A binder for 3-hydroxyanthranilate 3,4-dioxygenase from Strongyloidea faced a mixed chemical problem: the site combined nonpolar side chains on strands and helices, which favor burial, with charged groups that are costly to remove from water. Mutations in a helical, 65-residue minibinder were tried in succession, each mutant being compared with the parent, the best design up to that point. All structures and mutational effects were computed, and none was measured.

Target sequence: MKVRTLEIEKWIVENKEDFVLPVCNKCMFSDQLKLFFVGGPNSRKDYHLEEGEEFFYQRTGDMVLKVIEQGTPRDLRIREGEMFLLPSRVEHSPQRFADTIGFVLERARENTEFDCVRYFVDSSTQRLFERWFHLNDVVRDLPPLIRKSFIVNAPYEPVPQELSKPLNLRQFITDNADTLK

Starting binder: ETIAEKDLKLLDRLQRRAAKGNKVSSAILAQLTQTAQQSTKAGLQLFKILNENADEVFADDDDDQ

A model of the two together, with the target as the first chain:
């Protein structure tokens, strides 16, 4: 028995009563998971840094996720049908195009967690400007975000790590069909 | 029905539910992606486990029919 994987499936089954939308699903998933449908065009120059993982899935069309991988700028193309899980504390900047539809799944922030918006000098990792804030304290509009809940000292640094490539799960299955024999 | 055919059907069902805003299906897709990114063998094993427990995975799915 694969304990970790079975625990995930067991958790889903044991909480199936919580999937009733008006009451139990809202109490659990609205507190822990945020799902966003995101289109374009939107080409951002700012990078975001956060404690949680972020899941990307392109239902329609491609996107580019600009990242800082082990101190080096990199463009990750996430093609239509592909999925990607971004690890914790990796600087990233979504580049989204017209007529595309993506999904983003992330967890709710704890009240003690900080997010960062950071700008670099073009084509470098030299930091130009950054702001740290509690996302839970921020009103939705960007001007209030800029004006509120900033701290001066960075509470954490990016974690240098090698990133996986985006994955098409359909292609993963078909590429490994002979292994499944 | 082959193992790959079962896995593709499971994937299609998860993706359809995620497209309707189902957060559990979206979380399962994220876990499949993370697991497959780390190891082909582990990713295939997770598909197998999900298929073996599909009744529990989709217990609240009123679109089964």
């Amino acid at each position: 028995m694969k304990v970790r994987t079975l625990e995930i499936e067991k958790w889903i089954v044991e909480n199936k009563e919580d999937f009733v939308l008006p009451v139990c699903n809202k109490c659990m998933f609205s507190d822990q998971l945020k799902l966003f449908f995101v289109g374009g065009p939107n080409s951002r120059k700012d990078y975001h840094l956060e404690e949680g993982e972020e899941f990307f899935y392109q239902r329609t069309g491609d996107m580019v996720l600009k990242v800082i991988e082990q101190g080096t700028p990199r463009d990750l193309r996430i093609r239509e049908g592909e999925m990607f899980l971004l690890p914790s504390r990796v600087e990233h900047s979504p580049q989204r195009f017209a007529d595309t539809i993506g999904f983003v799944l992330e967890r709710a922030r704890e009240n003690t967690e900080f997010d960062c918006v950071r700008y670099f000098v073009d084509s470098s990792t030299q930091r130009l400007f950054e702001r740290w804030f509690h996302l839970n304290d921020v009103v939705r509009d960007l001007p209030p975000l800029i004006r509120k809940s900033f701290i001066v000292n960075a509470p954490y640094e990016p974690v240098p790590q090698e990133l996986s490539k985006p994955l098409n799960l359909r292609q993963f299955i078909t590429d490994n069909a002979d292994t499944l024999k | 029905e082959t193992i790959a055919e079962k896995d593709l059907k499971l994937l299609d069902r998860l993706q359809r539910r995620a497209a309707k805003g189902n957060k559990v299906s979206s979380a399962i897709l994220a876990q499949l992606t993370q697991t497959a990114q780390q190891s082909t063998k582990a990713g295939l094993q997770l598909f197998k486990i999900l298929n073996e427990n599909a009744d529990e995975v989709f217990a609240d799915d009123d679109d089964d029919q």

## Mutant 1

The binder first received p.Gln34Arg + p.Ala59Pro. Gln34, in its second helix, had touched target Leu85; loop residue Ala59 had no steady partner. With both mutations, the predicted interaction was greatly strengthened, and this mutant became the parent. The pose shifted, and Arg34 kept Leu85 while forming a salt bridge with target Glu53. That pairing plausibly helped, since Pro59 made no steady contact, but neither mutation was isolated.

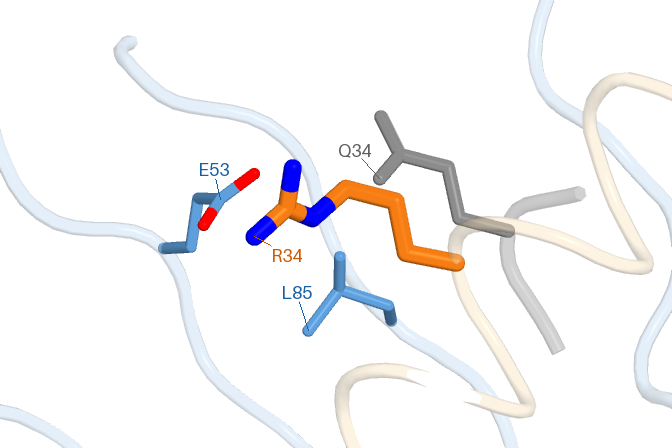
The p.Gln34Arg site with target Glu53 and Leu85; close-ups show old side chains gray, new ones orange and target residues blue. These views use one predicted model apiece and draw its polar contacts as dashes; only those that persist from model to model count as bonds in the text.

## Mutant 2

In p.Ala4Pro + p.Glu56Asp, the original first- and third-helix residues had contacted target Ala177 and Val3, respectively. Given this pair, the binder was predicted to bind far worse. No reliable pose emerged. Proline and aspartate both favor helices less than the residues they replaced, so either could have contributed.

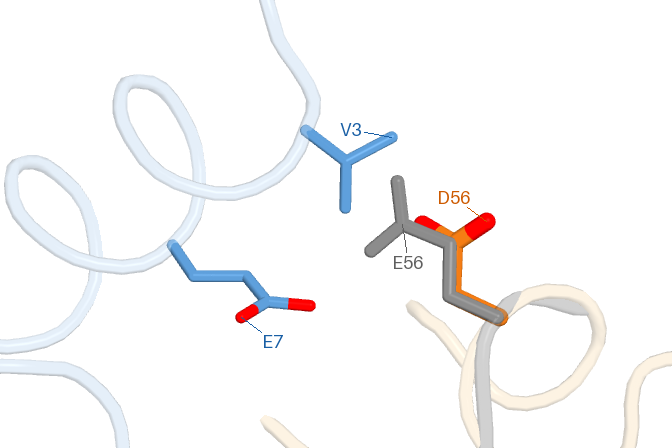
The p.Glu56Asp site, overlaid on the parent's pose, with target Val3 and Glu7.

## Mutant 3

The mutation p.Gln37Arg replaced a second-helix residue lying against target Ser164 and Leu167. Predicted affinity was much lower. The binder could not be placed with confidence, perhaps because a longer, charged side chain fitted poorly beside this target loop.

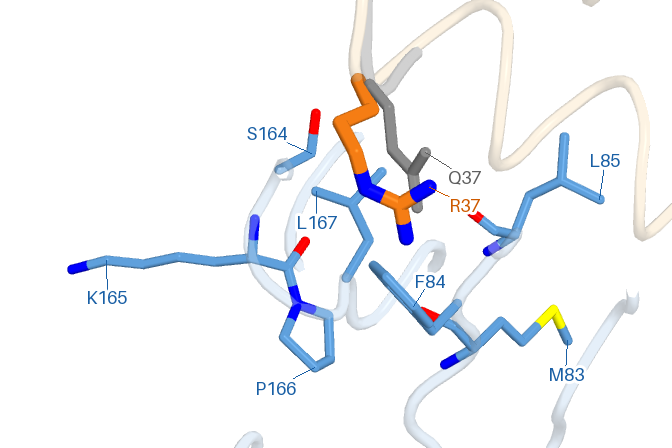
The p.Gln37Arg site, overlaid on the parent's pose, with target Ser164, Lys165 and Leu167.

## Mutant 4

Before p.Ala36Tyr + p.Ile49Val, binder Ala36 had rested on target Phe172, and Ile49 on target Trp11. For this mutant, expected binding was far weaker than the parent's. Its pose was uncertain. Tyrosine may have crowded a space suited to alanine, although valine's share was unknown.

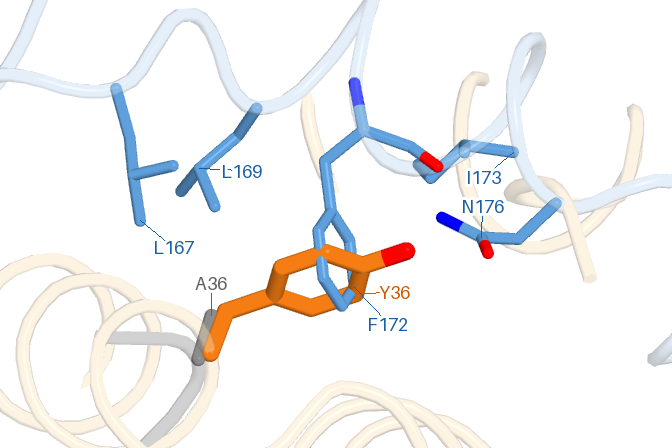
The p.Ala36Tyr site, overlaid on the parent's pose, with target Leu169, Phe172 and Ile173.

## Mutant 5

The third-helix mutation p.Leu50Met altered a residue with no steady target contact. It appeared to impair modelled binding severely. Met50 reached target Trp11 and Ile12 in a shifted pose, but these added contacts did not explain the decline.

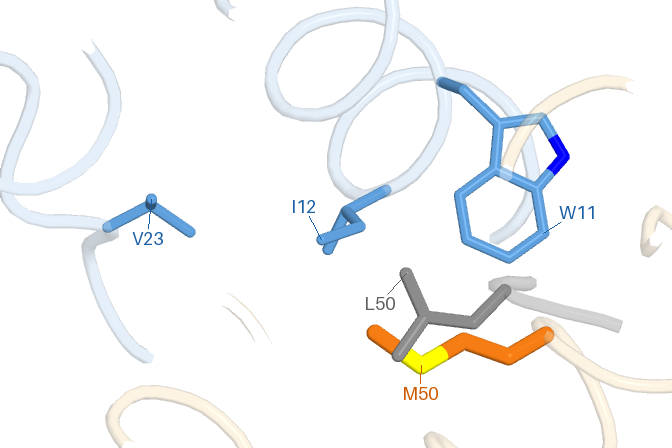
The p.Leu50Met site with target Trp11, Ile12 and Val23.

## Mutant 6

In p.Val24Glu, the original second-helix residue likewise lacked a steady partner. Introduced into the parent, the mutation weakened predicted binding. Glu24 only grazed target Thr5; placing an unpaired charge near the interface was a possible cost.

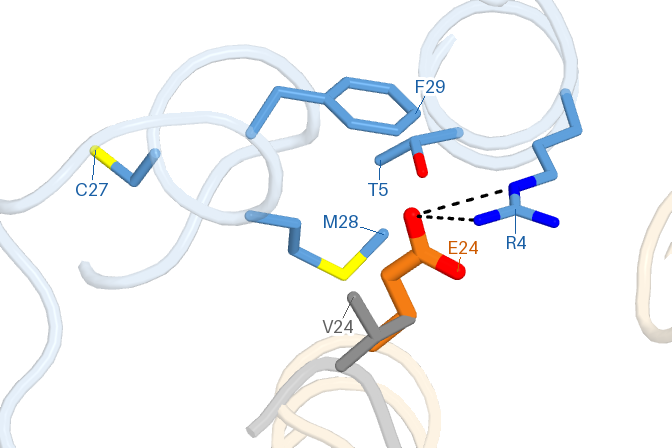
The p.Val24Glu site with target Arg4, Thr5 and Phe29.

## Mutant 7

Next came p.Ile3Val + p.Ala42Leu + p.Phe47Leu. Binder Ile3 had touched target Leu180, Ala42 had no regular partner, and Phe47 lay against target Phe172 and Ile173. The predicted interaction was essentially preserved, and the parent was retained. Val3 lost its contact, Leu47 kept only Ile173, and Leu42 reached target Asp18. These changes may have been individually minor or mutually offsetting.

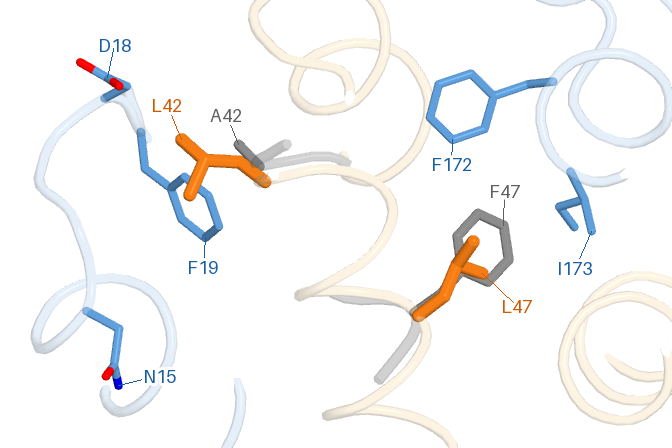
The p.Phe47Leu and p.Ala42Leu sites with target Asp18, Phe172 and Ile173.

## Mutant 8

The mutation p.Leu8Ala shortened a first-helix residue contacting target Arg170 and Ile173. So altered, the binder was expected to bind much worse. Ala8 retained only Arg170, and binder Ala4 lost target Ala177. Despite new contacts elsewhere, leucine's nonpolar bulk seemed necessary against this target helix.

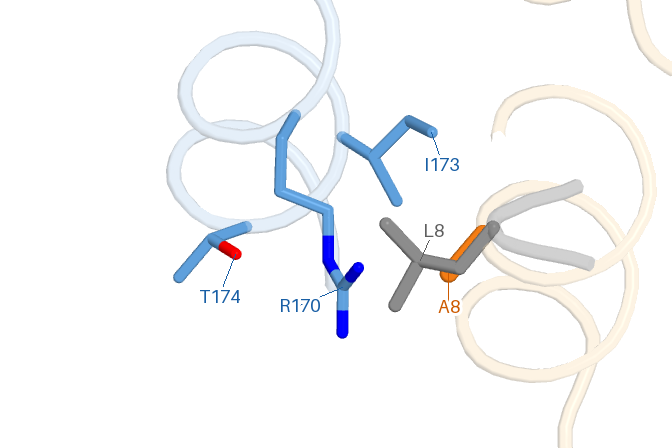
The p.Leu8Ala site with target Arg170, Ile173 and Thr174.

## Mutant 9

With p.Ile49Lys, a charge replaced a third-helix residue that had leaned on target Trp11. Computed affinity was higher, and the mutant became the parent. Lys49 formed a salt bridge with target Asp18, while binder Pro59 gained target Arg4. Pairing with the nearby carboxylate probably outweighed the lost nonpolar contact.

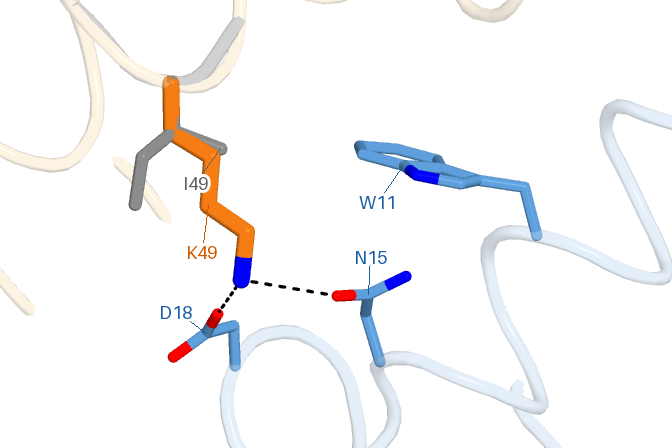
The p.Ile49Lys site, with the old binder overlaid on the new pose, beside target Trp11, Asn15 and Asp18.

## Mutant 10

In p.Val24Phe + p.Gln37Asp + p.Phe47Tyr, binder Val24 had brushed target Ile12, and Phe47 had contacted target Phe172 and Ile173. Gln37 had touched target Leu85, Ser164 and Leu167, hydrogen-bonding to the Leu85 backbone. Expected binding fell far below the parent's. No dependable pose remained. Aspartate could not replace glutamine's side-chain hydrogen-bond donor, although either aromatic substitution might also have interfered.

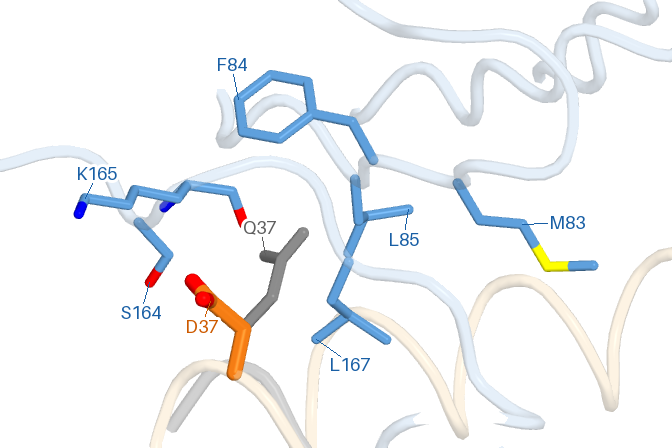
The p.Gln37Asp site, overlaid on the parent's pose, with target Leu85, Ser164 and Leu167.

## Mutant 11

The mutations p.Lys23Pro + p.Ser26Ala + p.Thr33Val all lay in the second helix. Lys23 had touched target Ser30 and Leu33, hydrogen-bonding to the latter's backbone; Ser26 had met target Phe103 and Leu105; and Thr33, target Phe55, Met83 and Phe84. Together they appeared to improve modelled binding and were carried forward. On the target, Pro23 now contacted Leu33, Ala26 met Leu35 and Leu105, and Val33 met Met83 and Leu169. Removing hydroxyls from a nonpolar surface may have helped, as may proline at the helix's start, but their contributions were not separated.

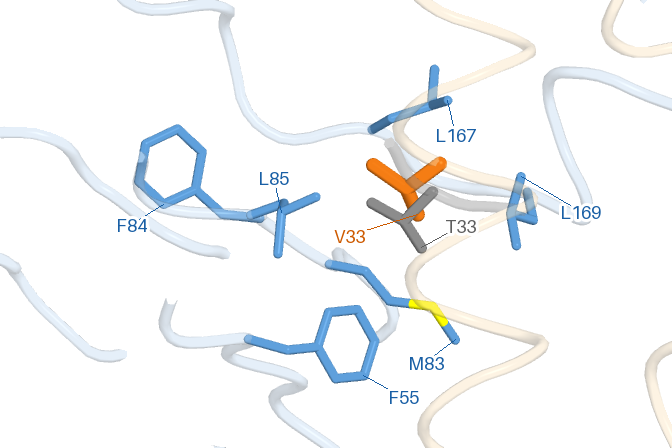
The p.Thr33Val site with target Phe55, Met83, Phe84 and Leu169.

## Mutant 12

Before p.Arg34Gln + p.Thr40Pro, binder Arg34 had paired with target Glu53 and touched Leu85, while third-helix Thr40 had contacted target Phe172 and Asn176. The predicted interaction was badly undermined. No trustworthy pose was found; losing the salt bridge and constraining the backbone were both possible causes.

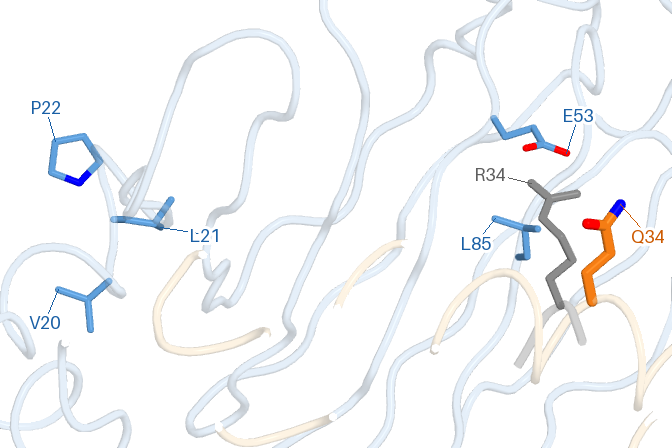
The p.Arg34Gln site with target Glu53 and Leu85.

## Mutant 13

Here p.Thr40Pro alone replaced the threonine beside target Phe172 and Asn176. This binder was predicted to bind far worse than the parent. Pro40 kept only Phe172, and the shifted binder lost contacts with target Ile8, Asp18 and Tyr57. Proline thus sufficed for a large decline, perhaps by disturbing how the helices sat.

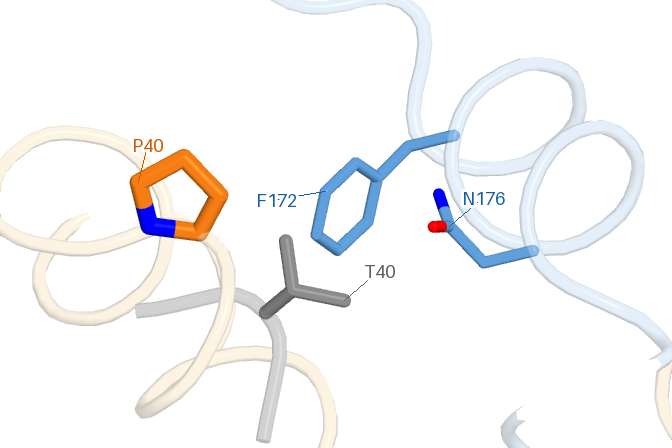
The p.Thr40Pro site with target Phe172 and Asn176.

## Mutant 14

The mutation p.Pro23Arg removed the proline resting on target Leu33. Predicted affinity was lower. Arg23 hydrogen-bonded to the Leu33 backbone and reached target Leu35, but the pose moved, and binder Gln37 lost its hydrogen bond to target Ser164. Proline's rigidity may have been worth more than a flexible side chain's extra contacts.

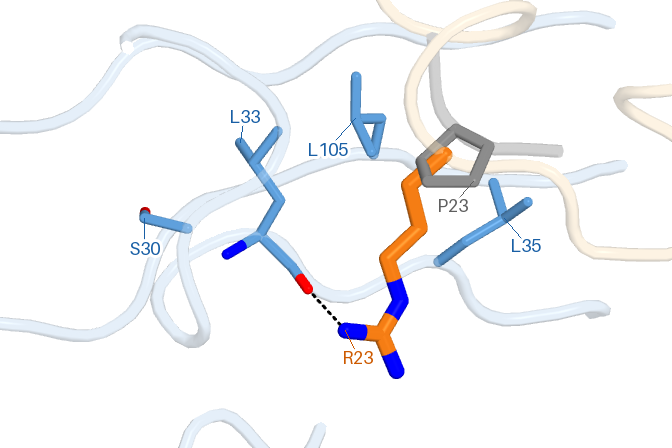
The p.Pro23Arg site with target Ser30, Leu33 and Leu35.

## Mutant 15

In p.Ala30Val + p.Arg34Glu + p.Leu46Glu, the original residues had engaged target Phe55, Glu53 and Leu85, and Phe19, respectively. Binding was expected to be much weaker than the parent's. In a shifted pose, Val30 added target Leu85, Glu46 lost its partner, and Glu34 approached target Glu53. Repulsion between carboxylates was a likely contributor, though it was not isolated.

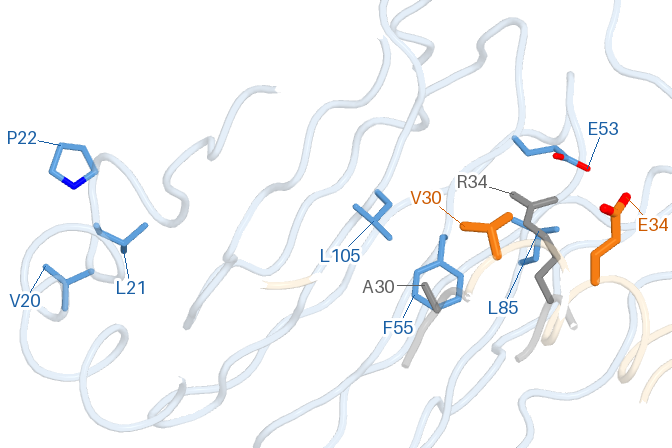
The p.Arg34Glu and p.Ala30Val sites with target Glu53, Phe55 and Leu85.

## Mutant 16

The mutation p.Ala18Glu enlarged a first-helix residue touching target Phe103. It appeared to impair computed binding. Glu18 gained target Tyr57 and a salt bridge with Arg59, yet the pose shifted and binder Ala19 and Ala26 lost contacts. The ion pair apparently did not repay the disturbed packing.

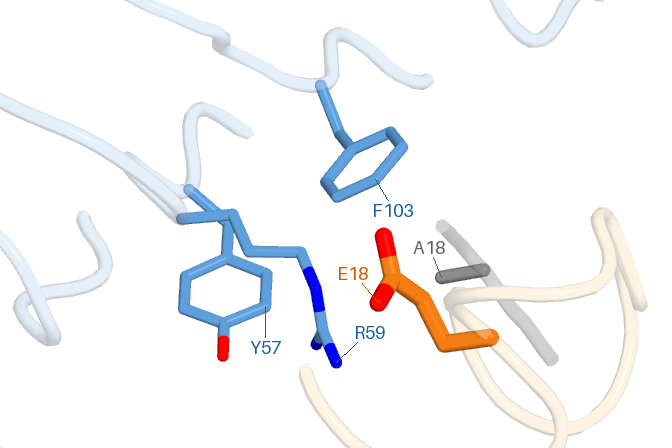
The p.Ala18Glu site with target Tyr57, Arg59 and Phe103.

## Mutant 17

With p.Pro59Ser, the binder's loop lost the proline adjoining target Arg4. The exchange left predicted binding about the same and was not retained. Ser59 had no steady partner, and binder Asp60 lost its salt bridge to Arg4. These contacts seemed dispensable, which pointed toward Arg34 as the source of the first mutant's gain.

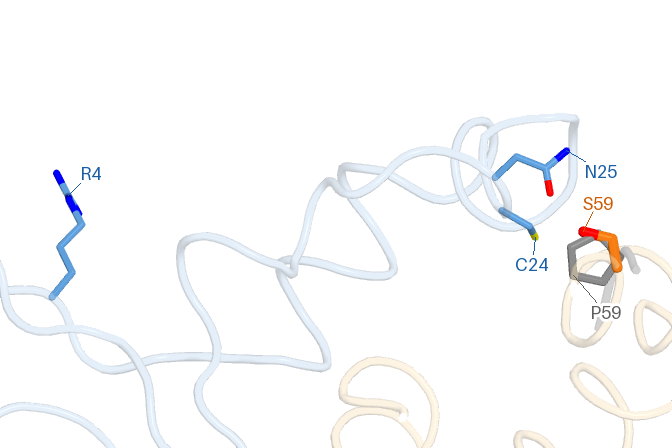
The p.Pro59Ser site with target Arg4, Cys24 and Asn25.

## Mutant 18

Before p.Glu56Arg + p.Asp62Ser, binder Glu56 had touched target Trp11, while loop residue Asp62 had no steady partner. The modelled interaction remained comparable to the parent's, which was kept. Neither new residue held a steady contact, and binder Lys49 lost its packing against target Asp18. This end of the binder seemed tolerant of altered charge.

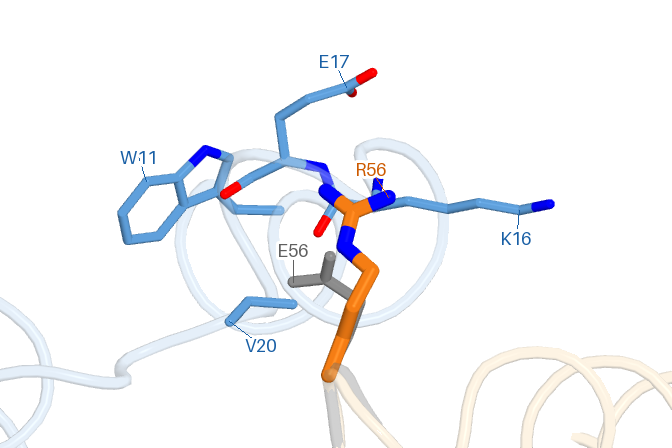
The p.Glu56Arg site with target Trp11, Lys16 and Glu17.

## Requirements of the site

The best design was mutant 11, carrying p.Lys23Pro + p.Ser26Ala + p.Thr33Val + p.Gln34Arg + p.Ile49Lys + p.Ala59Pro. It had a confidently modelled interface and far better predicted binding than the starting binder.

Final binder: ETIAEKDLKLLDRLQRRAAKGNPVSAAILAQLVRTAQQSTKAGLQLFKKLNENADEVFPDDDDDQ

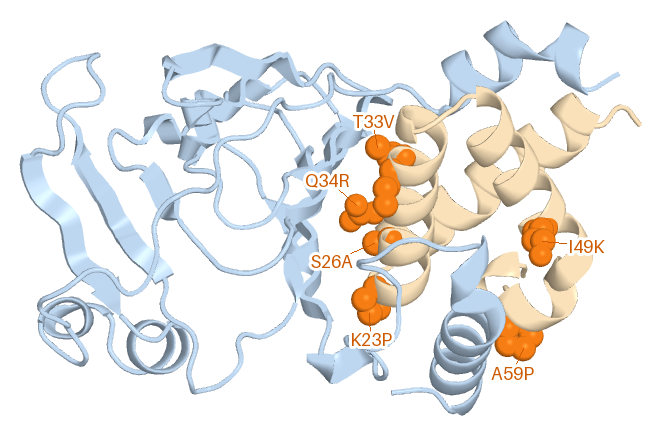
The final complex, with the target pale blue, the binder pale orange and side chains differing from the start as orange spheres.

The predictions favored nonpolar coverage of two surfaces. Binder Leu8, Leu11, Ala36, Leu44 and Phe47 lined the target helix bearing Leu169, Phe172 and Ile173, with leucine's bulk important at position 8. Binder Ala18, Ala26, Leu29, Ala30 and Val33 covered the target strands, mostly with small side chains. Around these surfaces, the models favored binder Arg34 and Lys49 opposite target Glu53 and Asp18, neutral Gln37 beside target Ser164, and Pro23 against target Leu33.

The predictions disfavored, in the binder, glutamate at 18 or 24, arginine at 23 or 37, proline at 40 and methionine at 50. Tyrosine at 36, glutamate at 34 and aspartate at 37 were suspect, but were tested only in combination. Above all, the models favored polar contacts that left the nonpolar packing intact.